Target, a DUF3791 domain-containing protein from Prevotellaceae: MSKQVMDRIEYLVLLVAEFAAHNRVSEAKAYRYLNQYGALALCDKHYNVMHTLSVEENIQTLREYCQRRGGNL

Starting binder, a nanobody (VHH): EVQLAESGGGLVEPGGSLRLSCAASGRPISDYDVGWGRQAPGKQRELVATITTGGDTFYVDSVKGRFTISRDNAKNTVYLQMNSLKPEDTAVYYCNAANARSPDPDGSSWGQGTQVTVSS

Predicted structure:
């Protein structure tokens, strides 16, 4: 597995864990929630810019993205 | 290393429009995914919009429908067209270029920022 693929996976894992912490839910729930609303696909498509941003910037973006699509977290 | 210079900011009334430019030098902007962020006084910087090398775009909810990101690779420039401006849009706007082809994450760059002020 290439370093770039590992870095991308590590970023997504970190982001799920941080989203879970910020919203006080389990990581499993955070993963299902973010996946349900397309937020993980968003992060993958725009990874090159998004991974250069802070965790707080990314969490704010993902929360708003999901809420616009009917999410409650 | 790509260098970025933001321009086009200024003072505008609510409902007005501005076009920001992110001019690249040193490297062709066509190799980069580009994002616009903004930072208001006392707040953390927030993402505004992104465009990939392939032209896919994303906008945060607060600007969707009002802002348009575009690229002009021949001019080595990315634009942010901002319409229907609100006082909440007041911030320093920064562009960021992340190399879409490089394995090195240190290939990203930020500009110096351009001030946008929307006052009633």
């Amino acid at each position: 597995m290439s370093k770039q693929v590992m870095d991308r996976i590590e970023y997504l894992v970190l982001l799920v864990a941080e989203f879970a912490a910020h919203n006080r839910v389990s990581e499993a729930k955070a993963y299902r929630y973010l996946n349900q609303y397309g937020a993980l696909a968003l992060c993958d498509k725009h990874y090159n810019v998004m991974h250069t941003l802070s965790v707080e910037e990314n969490i704010q973006t993902l929360r708003e993205y999901c809420q616009r699509r009917g999410g409650n977290l | 290393e790509v260098q970025l210079a933001e321009s086009g900011g200024g003072l505008v009334e609510p409902g007005g429009s501005l076009r920001l430019s992110c001019a690249a030098s040193g490297r062709p902007i066509s190799d980069y995914d580009v994002g616009w962020g903004r930072q208001a006084p006392g707040k953390q910087r927030e993402l505004v919009a992104t465009i990939t090398t392939g032209g896919d775009t994303f906008y945060v909810d607060s600007v969707k429908g009002r802002f348009t990101i575009s690229r002009d690779n021949a001019k080595n420039t990315v634009y942010l067209q901002m319409n229907s401006l609100k006082p909440e849009d007041t911030a320093v706007y920064y562009c960021n270029a992340a190399n879409a082809r490089s394995p090195d994450p240190d290939g990203s760059s930020w500009g110096q920022g351009t001030q946008v002020t929307v006052s009633s």

The site was largely helical. The nanobody's CDR loops gathered around target residues K45 to T52, with CDR2 also reaching L42, T61 and Y65, while its framework lay against target L53, E56, E57 and R68. Numbering runs sequentially along each chain and follows no antibody scheme.

All structures and outcomes were computed, and none was checked by experiment. Each mutant was made from, and compared with, the parent sequence, meaning the best nanobody design up to that point.

## Mutant 1: T52Q

Binder T52, in CDR2, only grazed target K45 and H46. Changing it to glutamine was predicted to weaken binding. The mutant could not be placed reliably on the target, so its contacts were unknown, but a longer side chain may have been hard to accommodate here.

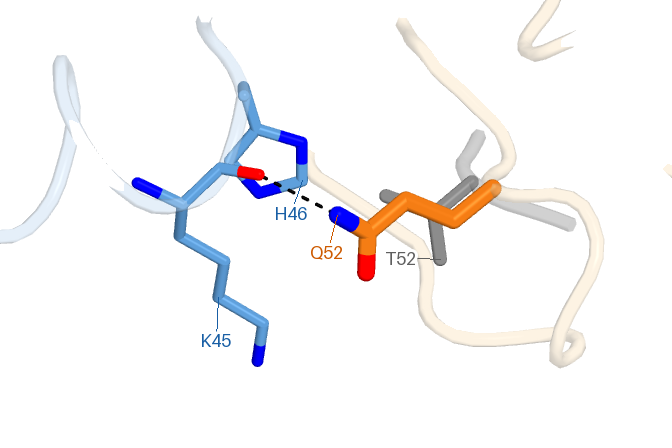
T52Q beside target K45 and H46, with the old side chain in gray, the new one in orange and target residues in blue. These views use one predicted model apiece and draw its polar contacts as dashes; the text counts only contacts that most of the models share.

## Mutant 2: F58Q

The ring of F58 in CDR2 rested against target L42, H46, T61 and Y65. With glutamine in its place, predicted binding was sharply reduced, and no dependable complex emerged. A flexible polar amide was probably a poor substitute for a broad nonpolar ring among these side chains.

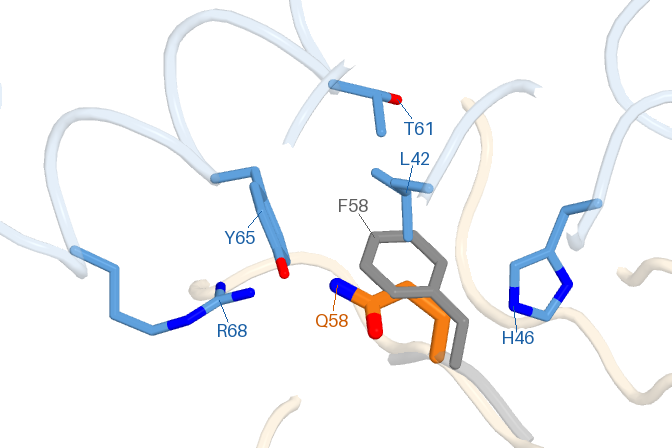
F58Q with target L42, H46, T61, Y65 and R68.

## Mutant 3: A98T

A98 in CDR3, whose methyl group lay against target N48 and V49, became threonine. The mutant was expected to be a weaker binder. Its position on the target was uncertain, and a branched side chain may have crowded a space that suited alanine.

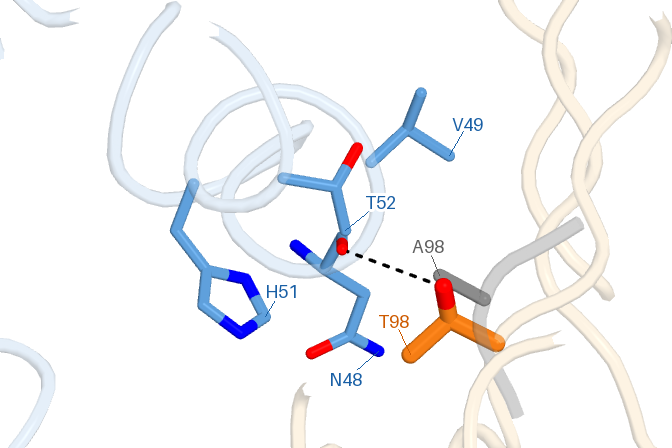
A98T with target N48, V49, H51 and T52.

## Mutant 4: N96L

Leucine replaced N96, a CDR3 residue hydrogen-bonded to target T52. Predicted binding was essentially unchanged, and the parent sequence was kept. The leucine lost the bond and only brushed target V49 and T52, suggesting that this bond contributed little or that light nonpolar contact made up for it.

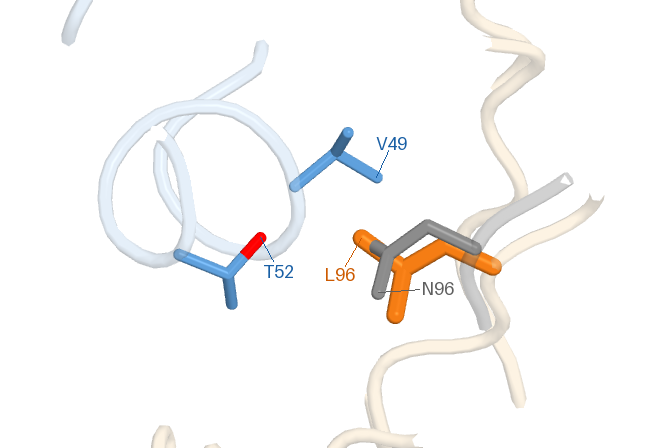
N96L with target V49 and T52.

## Mutant 5: F58L

This change put an aliphatic side chain where binder F58 met target L42, H46, T61 and Y65. It was predicted to weaken binding, and no reliable pose was found. The loss was smaller than with glutamine, so nonpolar character probably supplied part of what the patch needed, with the ring's size and flatness also mattering.

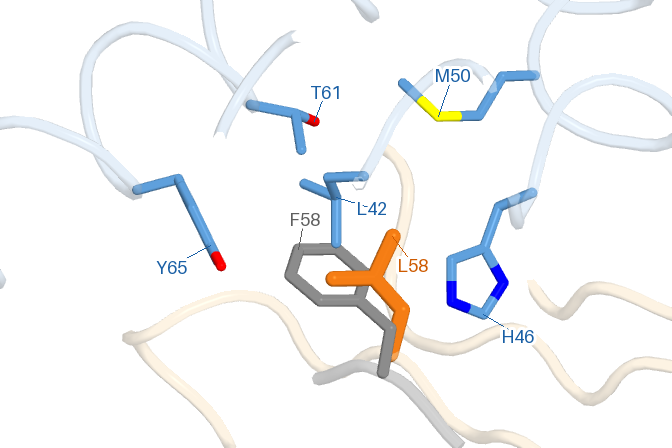
F58L with target L42, H46, M50, T61 and Y65.

## Mutant 6: T52N and F58Y

Two CDR2 residues changed together: T52, at the edge of target K45 and H46, and F58, against target L42, H46, T61 and Y65. Predicted binding was reduced, and the arrangement of the complex was uncertain. Tyrosine preserved the ring but added a hydroxyl that may have been awkward to bury, although the asparagine could equally have been responsible.

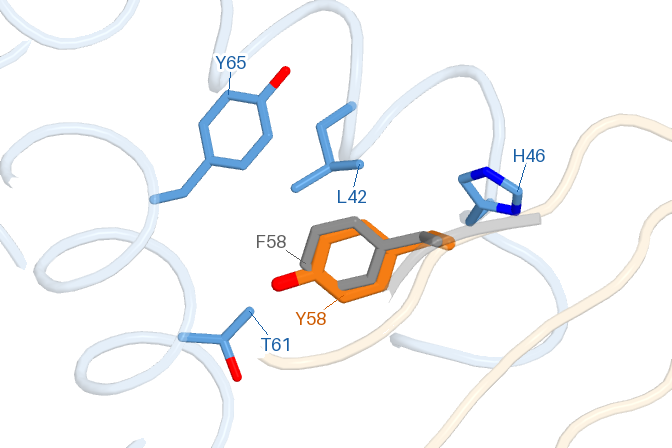
F58Y with target L42, H46, T61 and Y65.

## Mutant 7: N99T

N99 in CDR3 made only glancing contact with target N48. Threonine here was predicted to strengthen binding greatly, and the mutant became the parent sequence.

T99 itself merely skimmed target N48 and H51. Elsewhere, however, the backbone of binder A100 gained a hydrogen bond to target N48, and binder D56 formed a salt bridge with target K45. The benefit was probably indirect, with the β-branched threonine favoring a loop shape that seated the binder better.

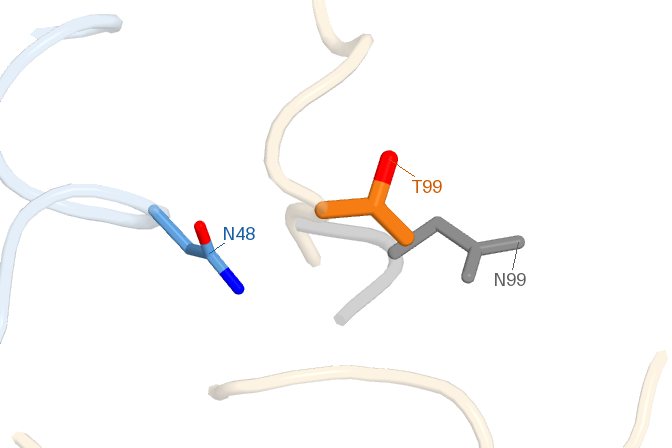
N99T with target N48.

## Mutant 8: D104R

The charge was reversed at D104, a CDR3 residue lightly touching target H51 and T52. Predicted binding was improved, and the change joined N99T in the parent sequence. The arginine lay against target Y11 and H51 and hydrogen-bonded to the H51 backbone. Its length and flat guanidinium group likely offered these aromatic residues a surface that aspartate could not.

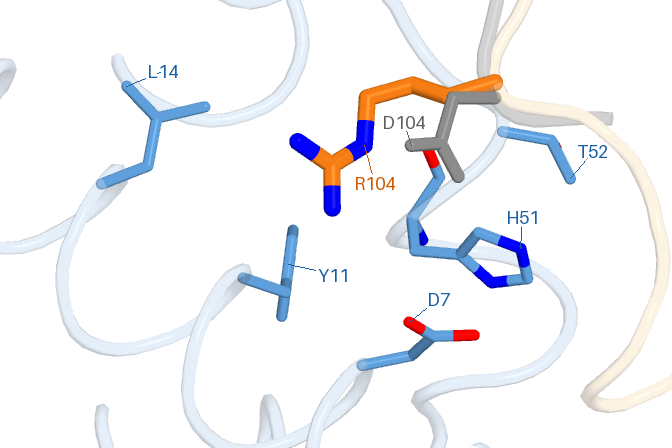
D104R with target D7, Y11, L14, H51 and T52.

## Mutant 9: D33V

D33 in CDR1 both pressed against target N48 and hydrogen-bonded to it. The valine mutant was expected to be a much weaker binder and had no well-defined pose. A valine side chain cannot form hydrogen bonds, so it may have left the target's amide without a partner.

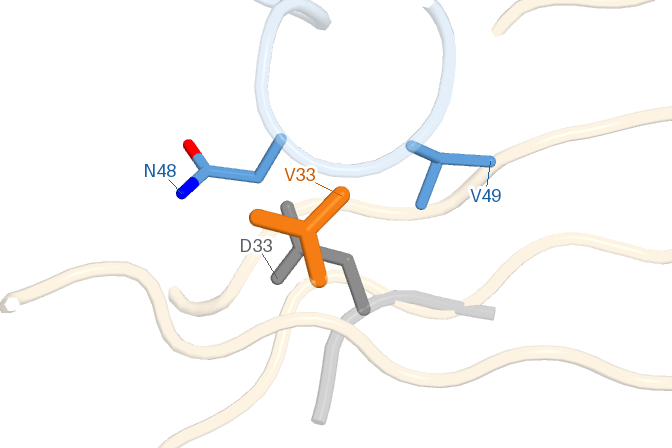
D33V with target N48 and V49.

## Mutant 10: T50Q

Glutamine replaced T50 in CDR2, which hydrogen-bonded to target H46 and sat against V49. Predicted binding was greatly reduced, with no trustworthy structure to inspect. Glutamine can also form hydrogen bonds, but its polar group lies farther from the backbone and probably did not fit the same space.

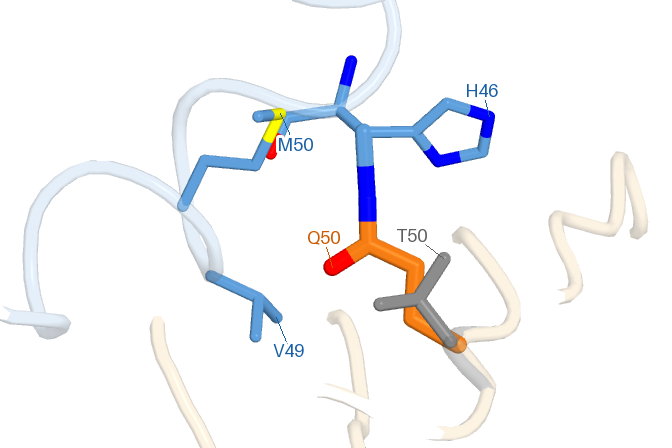
T50Q with target H46, V49 and M50.

## Mutant 11: S102G and P105K

In CDR3, S102 bonded through its backbone to target H51, and P105 rested on target T52. Changing them to glycine and lysine was predicted to weaken binding.

G102 kept the hydrogen bond, and binder A98 gained contact with target N48, but K105 lost the proline's packing and only grazed target H51. That loss or a more flexible loop could have been the cause, and the two changes were not tested separately.

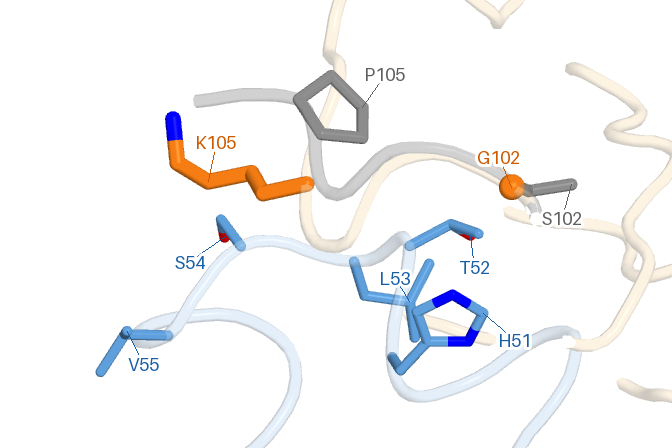
S102G and P105K with target H51 through V55.

## Mutant 12: R104D and G107S

Binder R104, which lay against target Y11 and H51, reverted to aspartate, while G107, a CDR3 residue with no consistent target contact, became serine. Predicted binding was reduced. D104 still contacted and hydrogen-bonded to target H51 but did not reach Y11, and S107 found no steady partner. Given the earlier gain from D104R, losing arginine was the likelier cause.

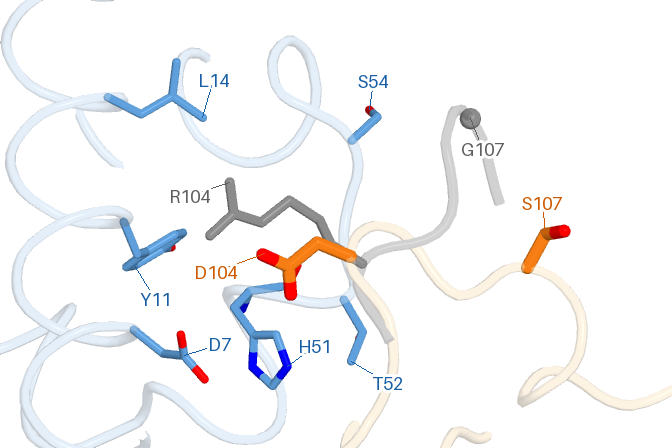
R104D and G107S with target residues including Y11, H51 and T52.

## Mutant 13: R101M and S109E

Both changes fell in CDR3, where R101 brushed target Q4 and S109 had no lasting contact. Predicted binding stayed about the same, and neither was carried forward. The methionine and glutamate made no steady contact with the target, consistent with positions peripheral to the interface.

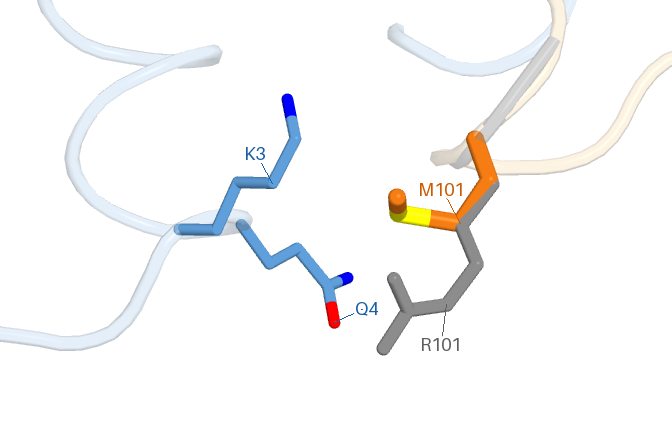
R101M with target K3 and Q4.

## Mutant 14: V34I

V34 in CDR1, in marginal contact with target V49, was enlarged by one carbon to isoleucine. This left predicted binding much as it was, so valine stayed. The isoleucine still only skimmed target V49, and an added contact between binder A98 and target N48 brought no evident benefit.

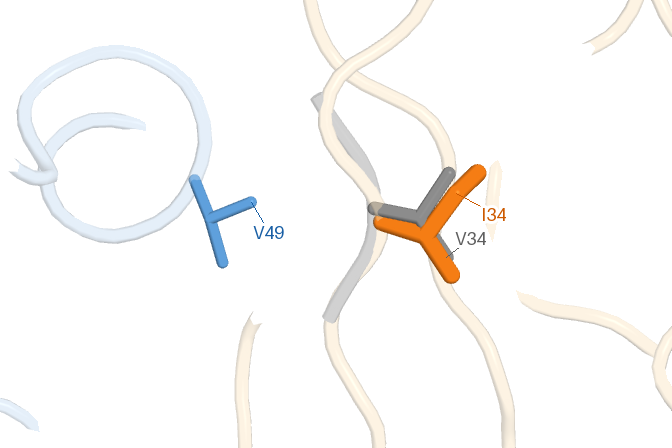
V34I with target V49.

## Mutant 15: R101K

Lysine preserved the positive charge of binder R101, which lightly touched target Q4. The mutant was expected to bind about as well as the parent sequence, which was retained. K101 made the same faint contact. Together with the methionine variant, this suggested that the position demanded no particular side chain.

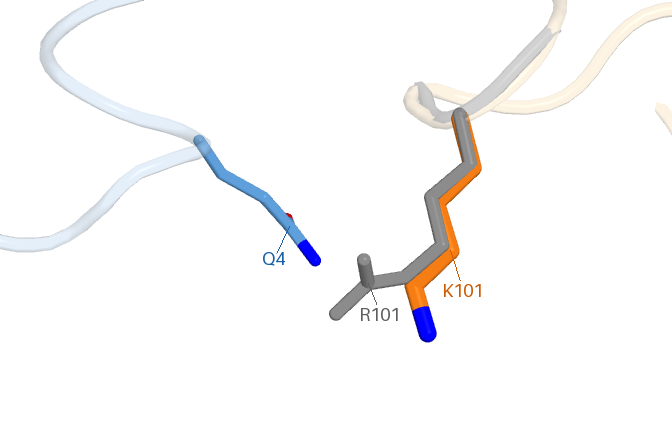
R101K with target Q4.

## Mutant 16: T52Y and A100G

Binder T52, beside target K45 and H46, became tyrosine, and A100 in CDR3, whose backbone bonded to target N48, became glycine. The pair was predicted to weaken binding severely, and the mutant's placement was unreliable.

Every mutant that enlarged binder T52 had fared worse, so crowding was plausible. Glycine might also have loosened the backbone facing target N48, and the loss could not be assigned to either change.

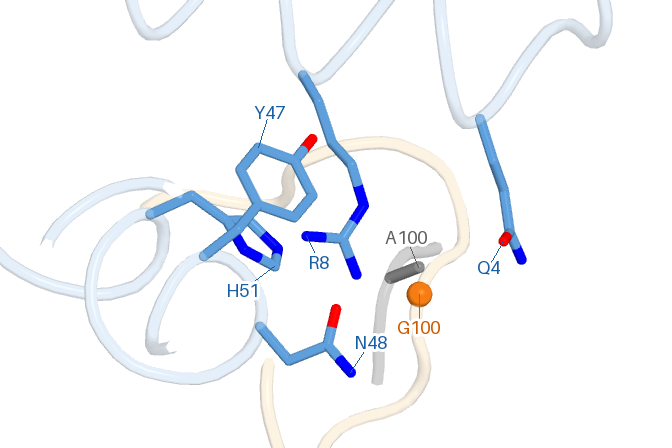
A100G with target Q4, R8, Y47, N48 and H51.

## Mutant 17: P105W and D106R

In CDR3, tryptophan replaced P105, which rested on target T52, and arginine replaced D106, which had no stable contact. The mutant was expected to be a stronger binder and became the parent sequence.

W105 lay against target Y11, L14 and V55. The backbones of W105 and R106 hydrogen-bonded to those of target H51 and T52, respectively, and binder R104 gained a salt bridge with target E10. The indole probably covered nonpolar surface beyond proline's reach, and removing proline also made a backbone NH available. Neither change was tested alone, so the credit belonged to the pair.

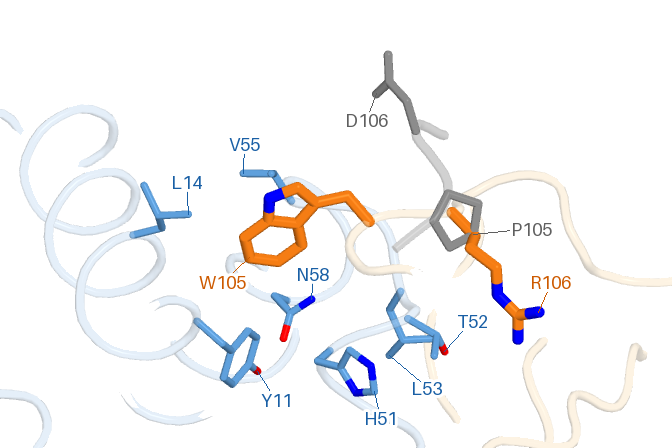
P105W and D106R, with the old binder laid onto the new pose, near target Y11, L14, H51, T52 and V55.

## Mutant 18: D56E and R104L

D56 in CDR2, which lay against target K45, became glutamate. Leucine replaced binder R104, which by now contacted target L14 and H51 and formed the salt bridge to E10. Predicted binding was about unchanged, and the parent sequence stood.

Binder E56 only brushed target K45 and H46, while L104 settled against target Y11 and H51. The salt bridge thus seemed dispensable, perhaps because nonpolar packing could take its place.

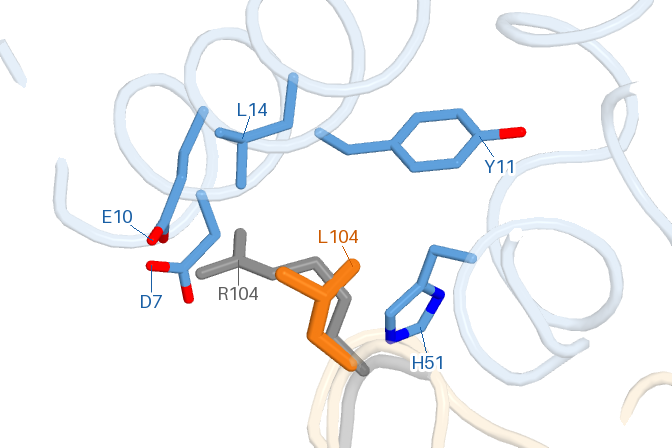
R104L with target D7, E10, Y11, L14 and H51.

## Mutant 19: T57I

T57 in CDR2, on the fringe of target H46, was changed to isoleucine. Predicted binding showed no appreciable difference, and the change was not kept. The isoleucine touched target H46 just as lightly, suggesting that the threonine hydroxyl had done little at the interface.

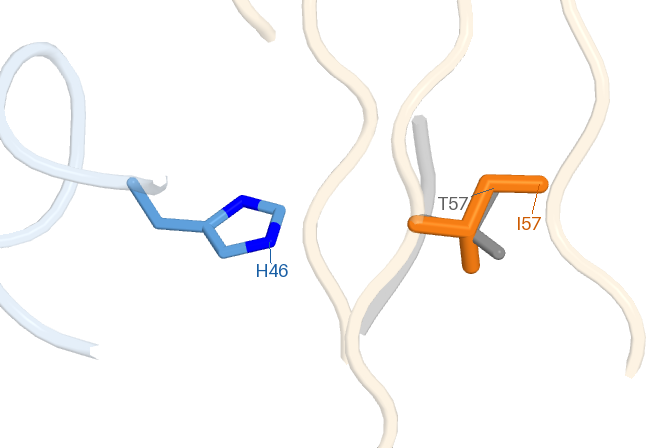
T57I with target H46.

## The final design

The best design was mutant 17, which carried N99T, D104R, P105W and D106R, all in CDR3. Its interface was modelled with confidence, and it was expected to be a much stronger binder than the starting nanobody.

Final sequence: EVQLAESGGGLVEPGGSLRLSCAASGRPISDYDVGWGRQAPGKQRELVATITTGGDTFYVDSVKGRFTISRDNAKNTVYLQMNSLKPEDTAVYYCNAATARSPRWRGSSWGQGTQVTVSS

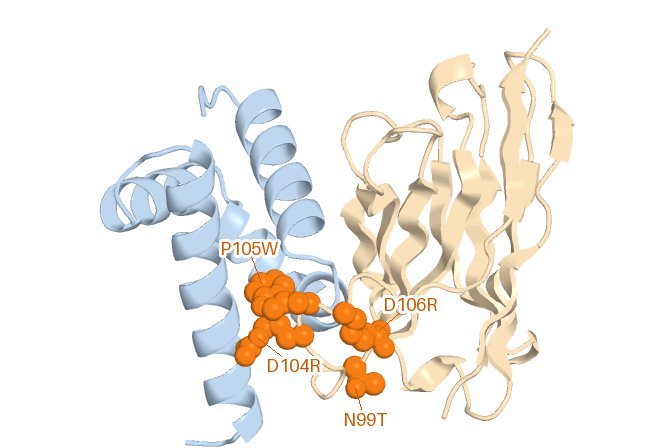
The final complex, with the target in pale blue, the binder in pale orange and the side chains that differ from the start as orange spheres.

## What the target wanted

The predictions favored keeping the binder's core contacts: phenylalanine at 58 against target L42, H46, T61 and Y65, a short hydrogen-bonding threonine at 50 for target H46, aspartate at 33 for target N48, and a small alanine at 98 beside target V49. Framework contacts, including binder R45 with target E57 and binder L47 and W110 with target L53, were present in both the starting and final designs but were never tested.

The predicted gains came from CDR3. They favored threonine at 99, apparently for loop shape, and a side chain at 104 able to pack around target H51 and its neighbors, such as arginine or probably leucine. They also favored W105 together with R106, which covered target Y11, L14 and V55 and paired with the target's backbone. The changes tried at binder positions 34, 56, 57, 96, 101 and 109 made little difference.

The predictions argued against enlarging binder positions 50, 52 or 98, removing the ring at 58, or putting a nonpolar residue at 33. New glycines in CDR3 also appeared only in mutants with reduced predicted binding, though always alongside another change.